# A nanobody against a GNAT family N-acetyltransferase

The starting design was a 118-residue nanobody (VHH), set against a GNAT family N-acetyltransferase from Gammaproteobacteria. The target sequence may represent only one domain of the protein.

Target: MPFTAVPAYALSITELTDILGRCFQDYFVPFTLTPEHFAARFIAEGLSFADSCVWFADNEPVAIALITRRGNRARLAAFAIQPGWRGKGLTKPMLSALFAGLTEVTSLSLEVIRENRPAIALYQSLGFCVARELCGYQGKLVEPRTELADDSLDGLLCAVYRGPAENTPWQLDPLCFPSLPCRVVKDGEHAWGVIATLTATPQLRYLFVDPAHRRQGLARKLLQKINAQYPGIGTPVAVPSAFSSLFEGAGFKEMVIAQYEMVRTP

Starting nanobody: QVQLQESGGGLVQAGGSLRLSCAASGTTRNIVAMGWYRQAPGKERELVAGITKGGRTKYADSVKSRFTISRDNAKNTVYLQMNSLKPEDTAVYYCAAYTFLFELLEYWGQGTQVTVSS

Folding the sequences together gives this model.
Amino acid sequence: MPFTAVPAYALSITELTDILGRCFQDYFVPFTLTPEHFAARFIAEGLSFADSCVWFADNEPVAIALITRRGNRARLAAFAIQPGWRGKGLTKPMLSALFAGLTEVTSLSLEVIRENRPAIALYQSLGFCVARELCGYQGKLVEPRTELADDSLDGLLCAVYRGPAENTPWQLDPLCFPSLPCRVVKDGEHAWGVIATLTATPQLRYLFVDPAHRRQGLARKLLQKINAQYPGIGTPVAVPSAFSSLFEGAGFKEMVIAQYEMVRTP
Amino acid sequence: QVQLQESGGGLVQAGGSLRLSCAASGTTRNIVAMGWYRQAPGKERELVAGITKGGRTKYADSVKSRFTISRDNAKNTVYLQMNSLKPEDTAVYYCAAYTFLFELLEYWGQGTQVTVSS
């Protein structure tokens, strides 16, 4: 089947948003994502317009792949093929060719809902391995109280980058925050949180405690204060499961779904 | 857009059983999990049971071994079988459904009352 792969830089944000929605929808009800939400989200995640593409059959979009990039690390942020083209063995060749074209990439990651066995099998066949489980956490619906001071993003980033690098999941990495609509909150001198405000529903994206002040309950106290200020606040389904005791100890409840983070070394 | 319709609530004596149903309509293809929450008067809403599209389940400790969540994929319907009911199980039970694409979205039913008399 003759497909033409067109780089994302040849298409507008509006066109990319429409194609993404069409590739993810079933034929009964369309998926809708605004161009504003697309831009804000994927720019913050490091969307590469050169590495991302759309496949066309004649003038009709067939599939889309969105690649985000941070130096020699890359992430498959989205892949979808239109419903009418599914089940024809096209996905593996498309992704294989895409990945072969990534220059100077030393690590490629993605997230997949744990129960999506066909996608997991596909990614394993493309050389991905499960690296860790990612969970989501939801705070309590409580009477709101404001107990946290605001801080600058620069203040948070200075504190984070004075310490050692941590293996933070892509969506929670501080490299997102300069381009992400977000708010930085601080409790005392040594604990910070980042609240994404991309949509009307705030999300908790990050917690940081100065390394020298860890294991003193500061992260748990910060979580409790964030929940008081943002009743019912949730995280993305992107938090390593290793943090379950911290979140549950602060009164958050684990969400029903989980994801795998999968990684491939080209 | 997902719409949820609960049914099966009512009054039951302690030790009895009820089966709640929740039917999903609308954009149901993207539903990755469904579940049941409850809220008793003066208490916080809490997860009772959840089930993923793949069949993985989660239960609150207080209902473990007494309640069973299941789903009928063909009907986009989730069920909560509640056995050995106690007065403490009295609450409004809410169905929830979750879709996931680039973010988790949650949808709620209107709730159904369960009353367990002593």

All structures and binding effects described here came from computation, and none is an experimental measurement. Residues are numbered sequentially along each chain, not by an antibody numbering scheme.

At the start, the nanobody's CDR3 lay across hydrophobic parts of the target, with Phe100, Leu101, Phe102 and Leu104 making contact. CDR1 reached target Asp26 and Val29 on one side and Val256 and Ile257 on the other, while CDR2 made polar contacts with target Glu115. Each candidate carried a single swap and was compared with the baseline, the best design up to that point.

## The CDR1 and CDR3 contact surfaces

The first candidate changed Ala33 to Gly in CDR1 and was predicted to boost binding greatly. The alanine methyl had rested against target Val256. Glycine, with no side chain, only grazed target Ile257, and the binder's Tyr98 now lay against Val256. Removing the methyl may have let this stretch of the target settle closer to CDR3. The candidate became the baseline.

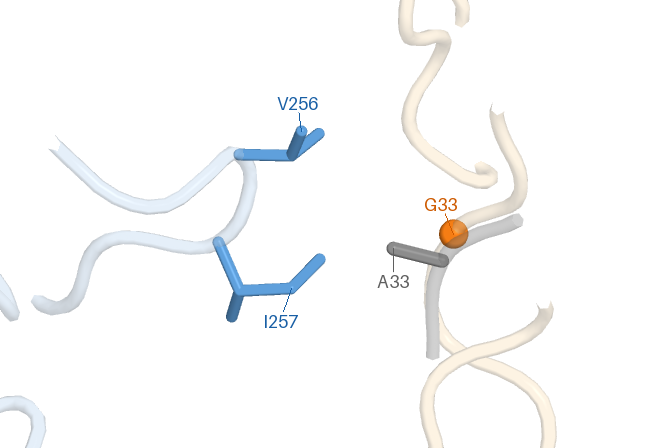
Ala33 to Gly near target Val256 and Ile257, with the old side chain in gray, the new residue in orange and the target's residues in blue. Dashes in these pictures mark polar contacts in a single prediction; the text follows the consensus of the predictions, so the two can differ.

With Glu103 to Leu in CDR3, computed binding went down sharply. The glutamate had formed a salt bridge with target Arg41, and the leucine variant could not be placed on the target with confidence. Leucine offers an arginine no countercharge, so the missing ion pair was a likely cause. Glu103 stayed.

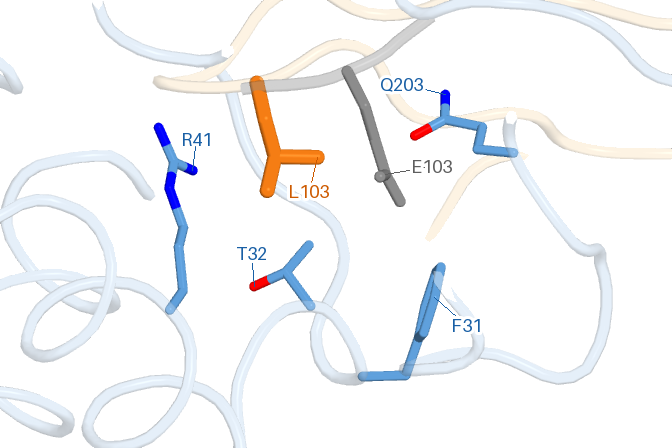
Glu103 to Leu, shown with target Phe31, Thr32, Arg41 and Gln203.

Swapping Asn30 to Gly in CDR1 was predicted to diminish binding severely. The asparagine had nestled against target Asp26 and Tyr27 and hydrogen-bonded to their backbone. Glycine kept only a faint touch on Tyr27. The binder's Arg29 also moved away from target Arg86, but any relief of that charge repulsion apparently did not make up for the lost amide. The baseline was unchanged.

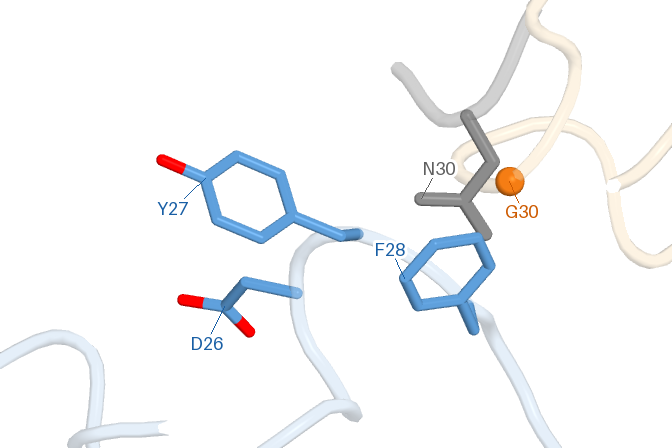
Asn30 to Gly beside target Asp26, Tyr27 and Phe28.

## CDR2 and its surroundings

Ile51 to Trp sent computed binding far down. The isoleucine had only brushed target Val256, and the tryptophan variant had no reliable docked position. So slight a contact did not explain the loss. This position usually points into the nanobody's own core, where a bulky indole could have distorted the base of CDR2. The swap was dropped.

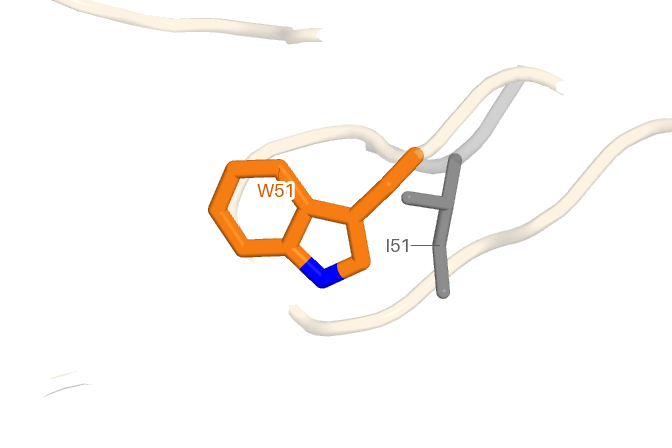
Ile51 to Trp, with no target residue near enough to be drawn.

The next candidate, Arg56 to Ile, was predicted to diminish binding markedly. Although the arginine lay against the like-charged target Arg114, it made a salt bridge with target Glu115 and a hydrogen bond to the backbone of target Val256. An isoleucine side chain can make neither, and the modelled complex became uncertain. Those polar bonds seemed to outweigh the nearby positive charge, and Arg56 was kept.

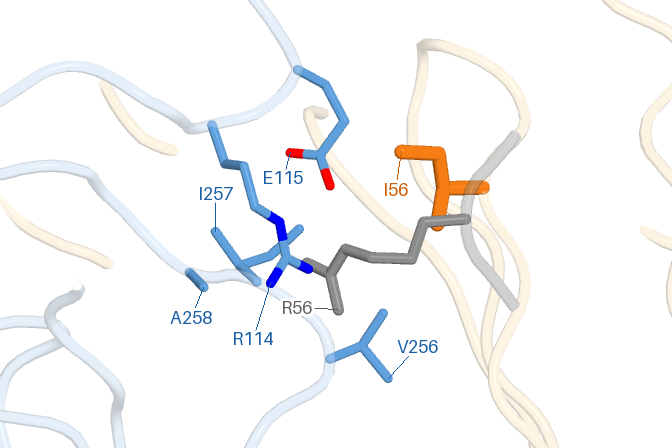
Arg56 to Ile among target Arg114, Glu115, Val256, Ile257 and Ala258.

Computed binding also went down steeply for Arg56 to Trp, and again no trustworthy arrangement emerged. Tryptophan is large and can donate a hydrogen bond, but it is rigid and has no charge with which to answer target Glu115. Together, the two swaps suggested that the site needed arginine's charge and flexible reach more than hydrophobic bulk. The baseline stood.

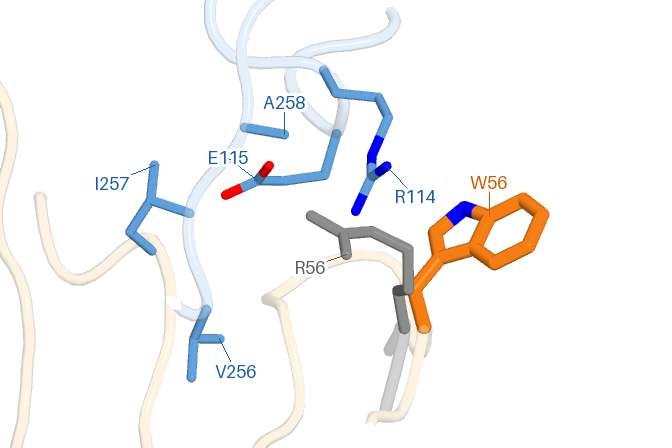
Arg56 to Trp among target Arg114, Glu115, Val256, Ile257 and Ala258.

## CDR1 and the hydrophobic pocket under CDR3

Changing the baseline's Gly33 to Pro was predicted to diminish binding by a wide margin. Glycine had sat just within reach of target Ile257, whereas the proline variant found no dependable fit. Proline restores bulk, restricts the backbone and removes its amide hydrogen, and any of these could have disturbed a close approach. Gly33 remained.

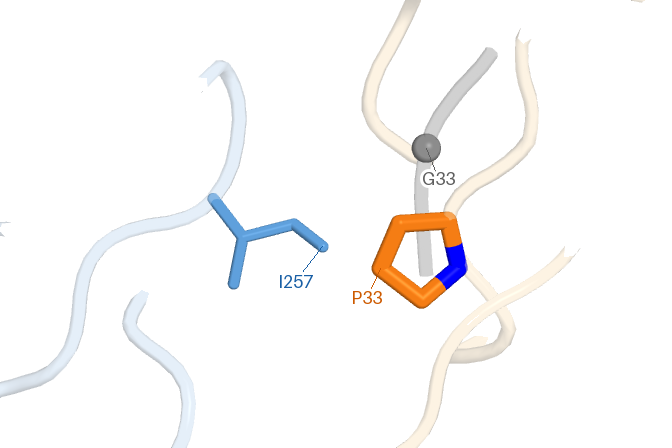
Gly33 to Pro next to target Ile257.

When Asn30 was swapped to Tyr, computed binding went down heavily. The tyrosine traded the backbone hydrogen bonds at target Asp26 and Tyr27 for one at target Phe24, against which it also rested. Elsewhere, binder Thr27 met target Val29 and binder Leu101 met target Phe31, but binder Tyr98 lost its contact with target Val256. The larger ring appeared to have shifted the interface into a poorer arrangement despite the new contacts, and it was not adopted.

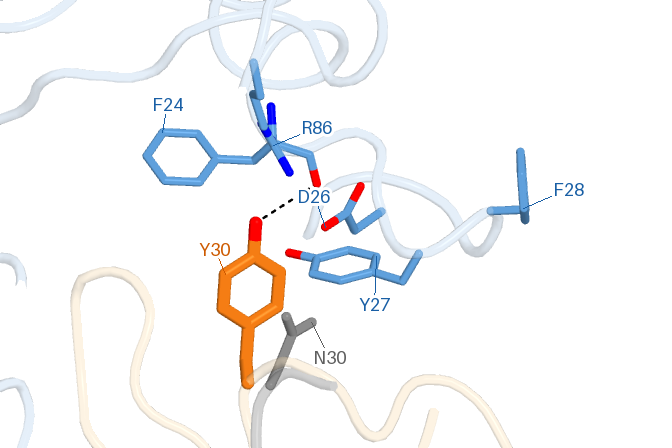
Asn30 to Tyr, with target Phe24, Asp26, Tyr27, Phe28 and Arg86.

For Phe102 to Leu in CDR3, the prediction was greatly diminished binding. The phenyl ring had occupied a pocket lined by target Leu20, Phe24, Arg41, Phe42 and Ala78. With leucine there, the nanobody's placement was in doubt. Leucine is also hydrophobic, so the pocket probably depended on the size and flat aromatic face of phenylalanine, which was retained.

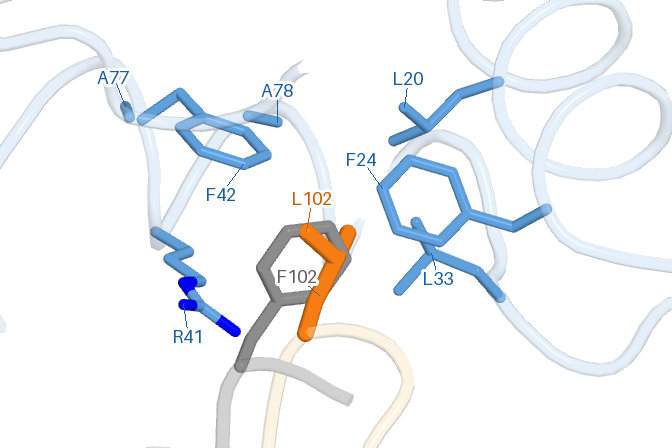
Phe102 to Leu in the pocket that includes target Leu20, Phe24, Arg41, Phe42 and Ala78.

Asn30 to His was predicted to diminish binding, though less than the glycine or tyrosine swaps had. Histidine only skimmed target Phe24 and Asp26, and the original backbone hydrogen bonds were gone. Binder Arg29 again left the vicinity of target Arg86. A smaller residue, a larger one and now another polar one had all fallen short, which pointed to the particular length and geometry of the asparagine amide. Asn30 stayed in the baseline.

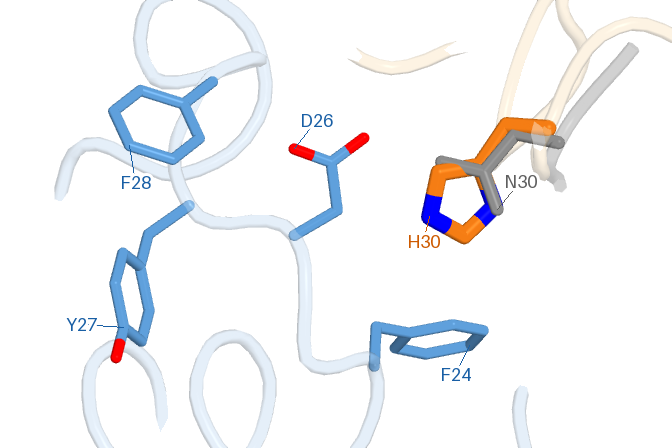
Asn30 to His beside target Phe24, Asp26, Tyr27 and Phe28.

Gly33 to Leu brought computed binding down drastically. Where glycine had lightly met target Ile257, leucine gave no convincing complex. The neighboring target residues were hydrophobic, yet alanine, proline and leucine had all fared much worse than glycine. Lack of room was the simplest reading, and the swap was discarded.

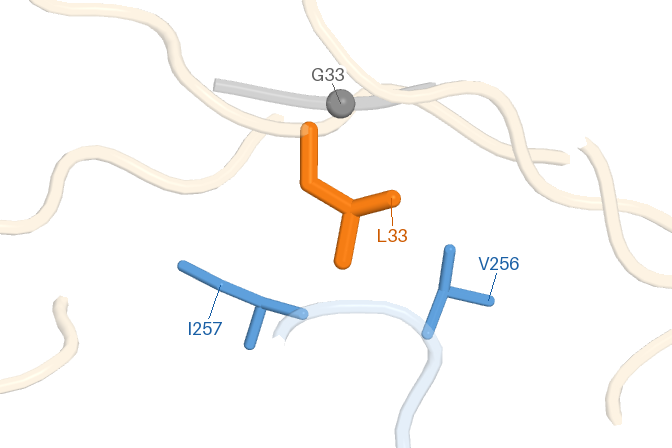
Gly33 to Leu near target Val256 and Ile257.

## Along the CDR3 loop

With Thr99 to Val, computed binding went up. Neither residue held a consistent contact with the target in this comparison, so the contacts did not account for the result. Valine has nearly the shape of threonine, with a methyl in place of the hydroxyl, and may have suited the loop's nonpolar surroundings better. This candidate became the baseline, carrying Gly33 and Val99.

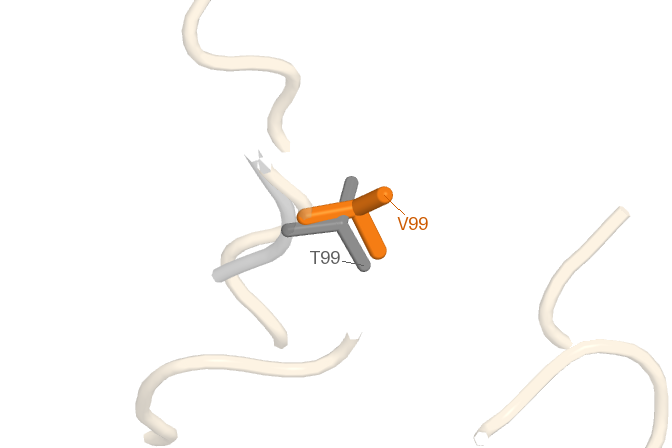
Thr99 to Val, with no target residue close enough to be shown.

At the neighboring position, Phe100 to Val was predicted to diminish binding strongly. The phenylalanine had lain against target Ile113 and Gln259, and the valine variant could not be docked with any certainty. A short, branched side chain probably could not span the surface that the ring had covered. Phe100 was left in place.

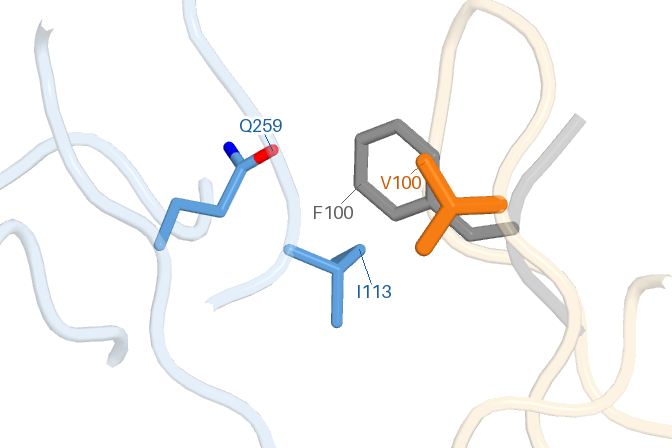
Phe100 to Val, facing target Ile113 and Gln259.

Leu105 to Tyr was predicted to boost binding. The leucine had made no lasting target contact, and the tyrosine itself only just reached target Phe31. More changed elsewhere: binder Val2 and Thr27 came against target Phe28, and binder Arg29 against target Tyr27. The benefit may therefore have been indirect, through closer seating of the N-terminus and CDR1 on this aromatic loop. The swap was carried forward.

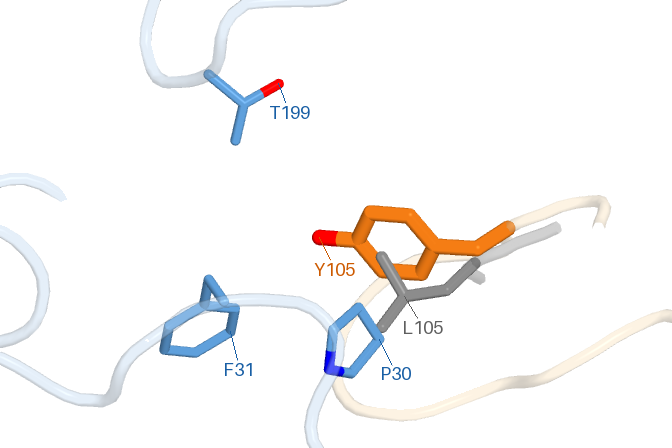
Leu105 to Tyr, shown with target Pro30, Phe31 and Thr199.

## The resulting complex

The best design overall combined Ala33 to Gly, Thr99 to Val and Leu105 to Tyr. Its predicted binding was far better than that of the starting design, and its interface was modelled with confidence.

Final nanobody: QVQLQESGGGLVQAGGSLRLSCAASGTTRNIVGMGWYRQAPGKERELVAGITKGGRTKYADSVKSRFTISRDNAKNTVYLQMNSLKPEDTAVYYCAAYVFLFELYEYWGQGTQVTVSS

In this complex, target Phe28 was surrounded by binder Gln1, Val2, Thr27, Asn30, Val99 and Tyr107, and the Asn30 hydrogen bond now went to the Phe28 backbone. Binder Glu103 paired with target Arg205 as well as Arg41.

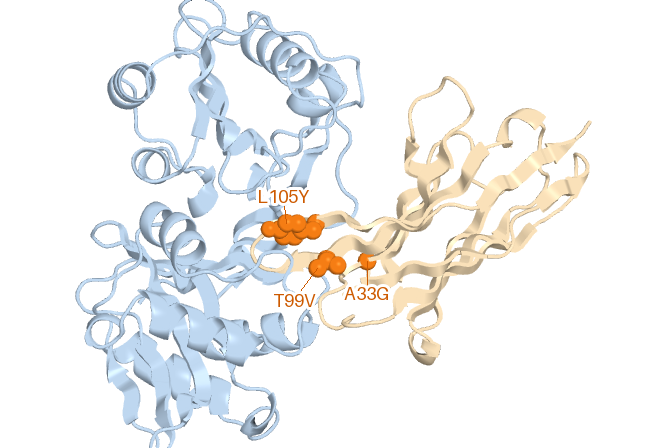
The whole final complex, with the target in pale blue, the binder in pale orange and the side chains that differ from the start as orange spheres.

## What the target wants from a binder

The predictions favored an aromatic CDR3, with binder Phe102 in the pocket around target Phe24 and Phe42, and binder Phe100 against target Ile113 and Gln259. Binder Leu101 and Leu104 added hydrophobic contact, though neither was varied. Around this core, the predictions favored matched polar groups on the binder: Glu103 for target Arg41, Arg56 for target Glu115 and the Val256 backbone, and Asn30 for the backbone of the target's Asp26 to Phe28 loop.

They also favored glycine at binder position 33, where the target's Val256 and Ile257 came close, along with valine at 99 and tyrosine at 105, both of which had little direct contact when introduced. The changes they disfavored were adding a side chain at 33, putting tryptophan at 51, shrinking either CDR3 phenylalanine, replacing Asn30, and exchanging the charges at 56 or 103 for hydrophobic residues.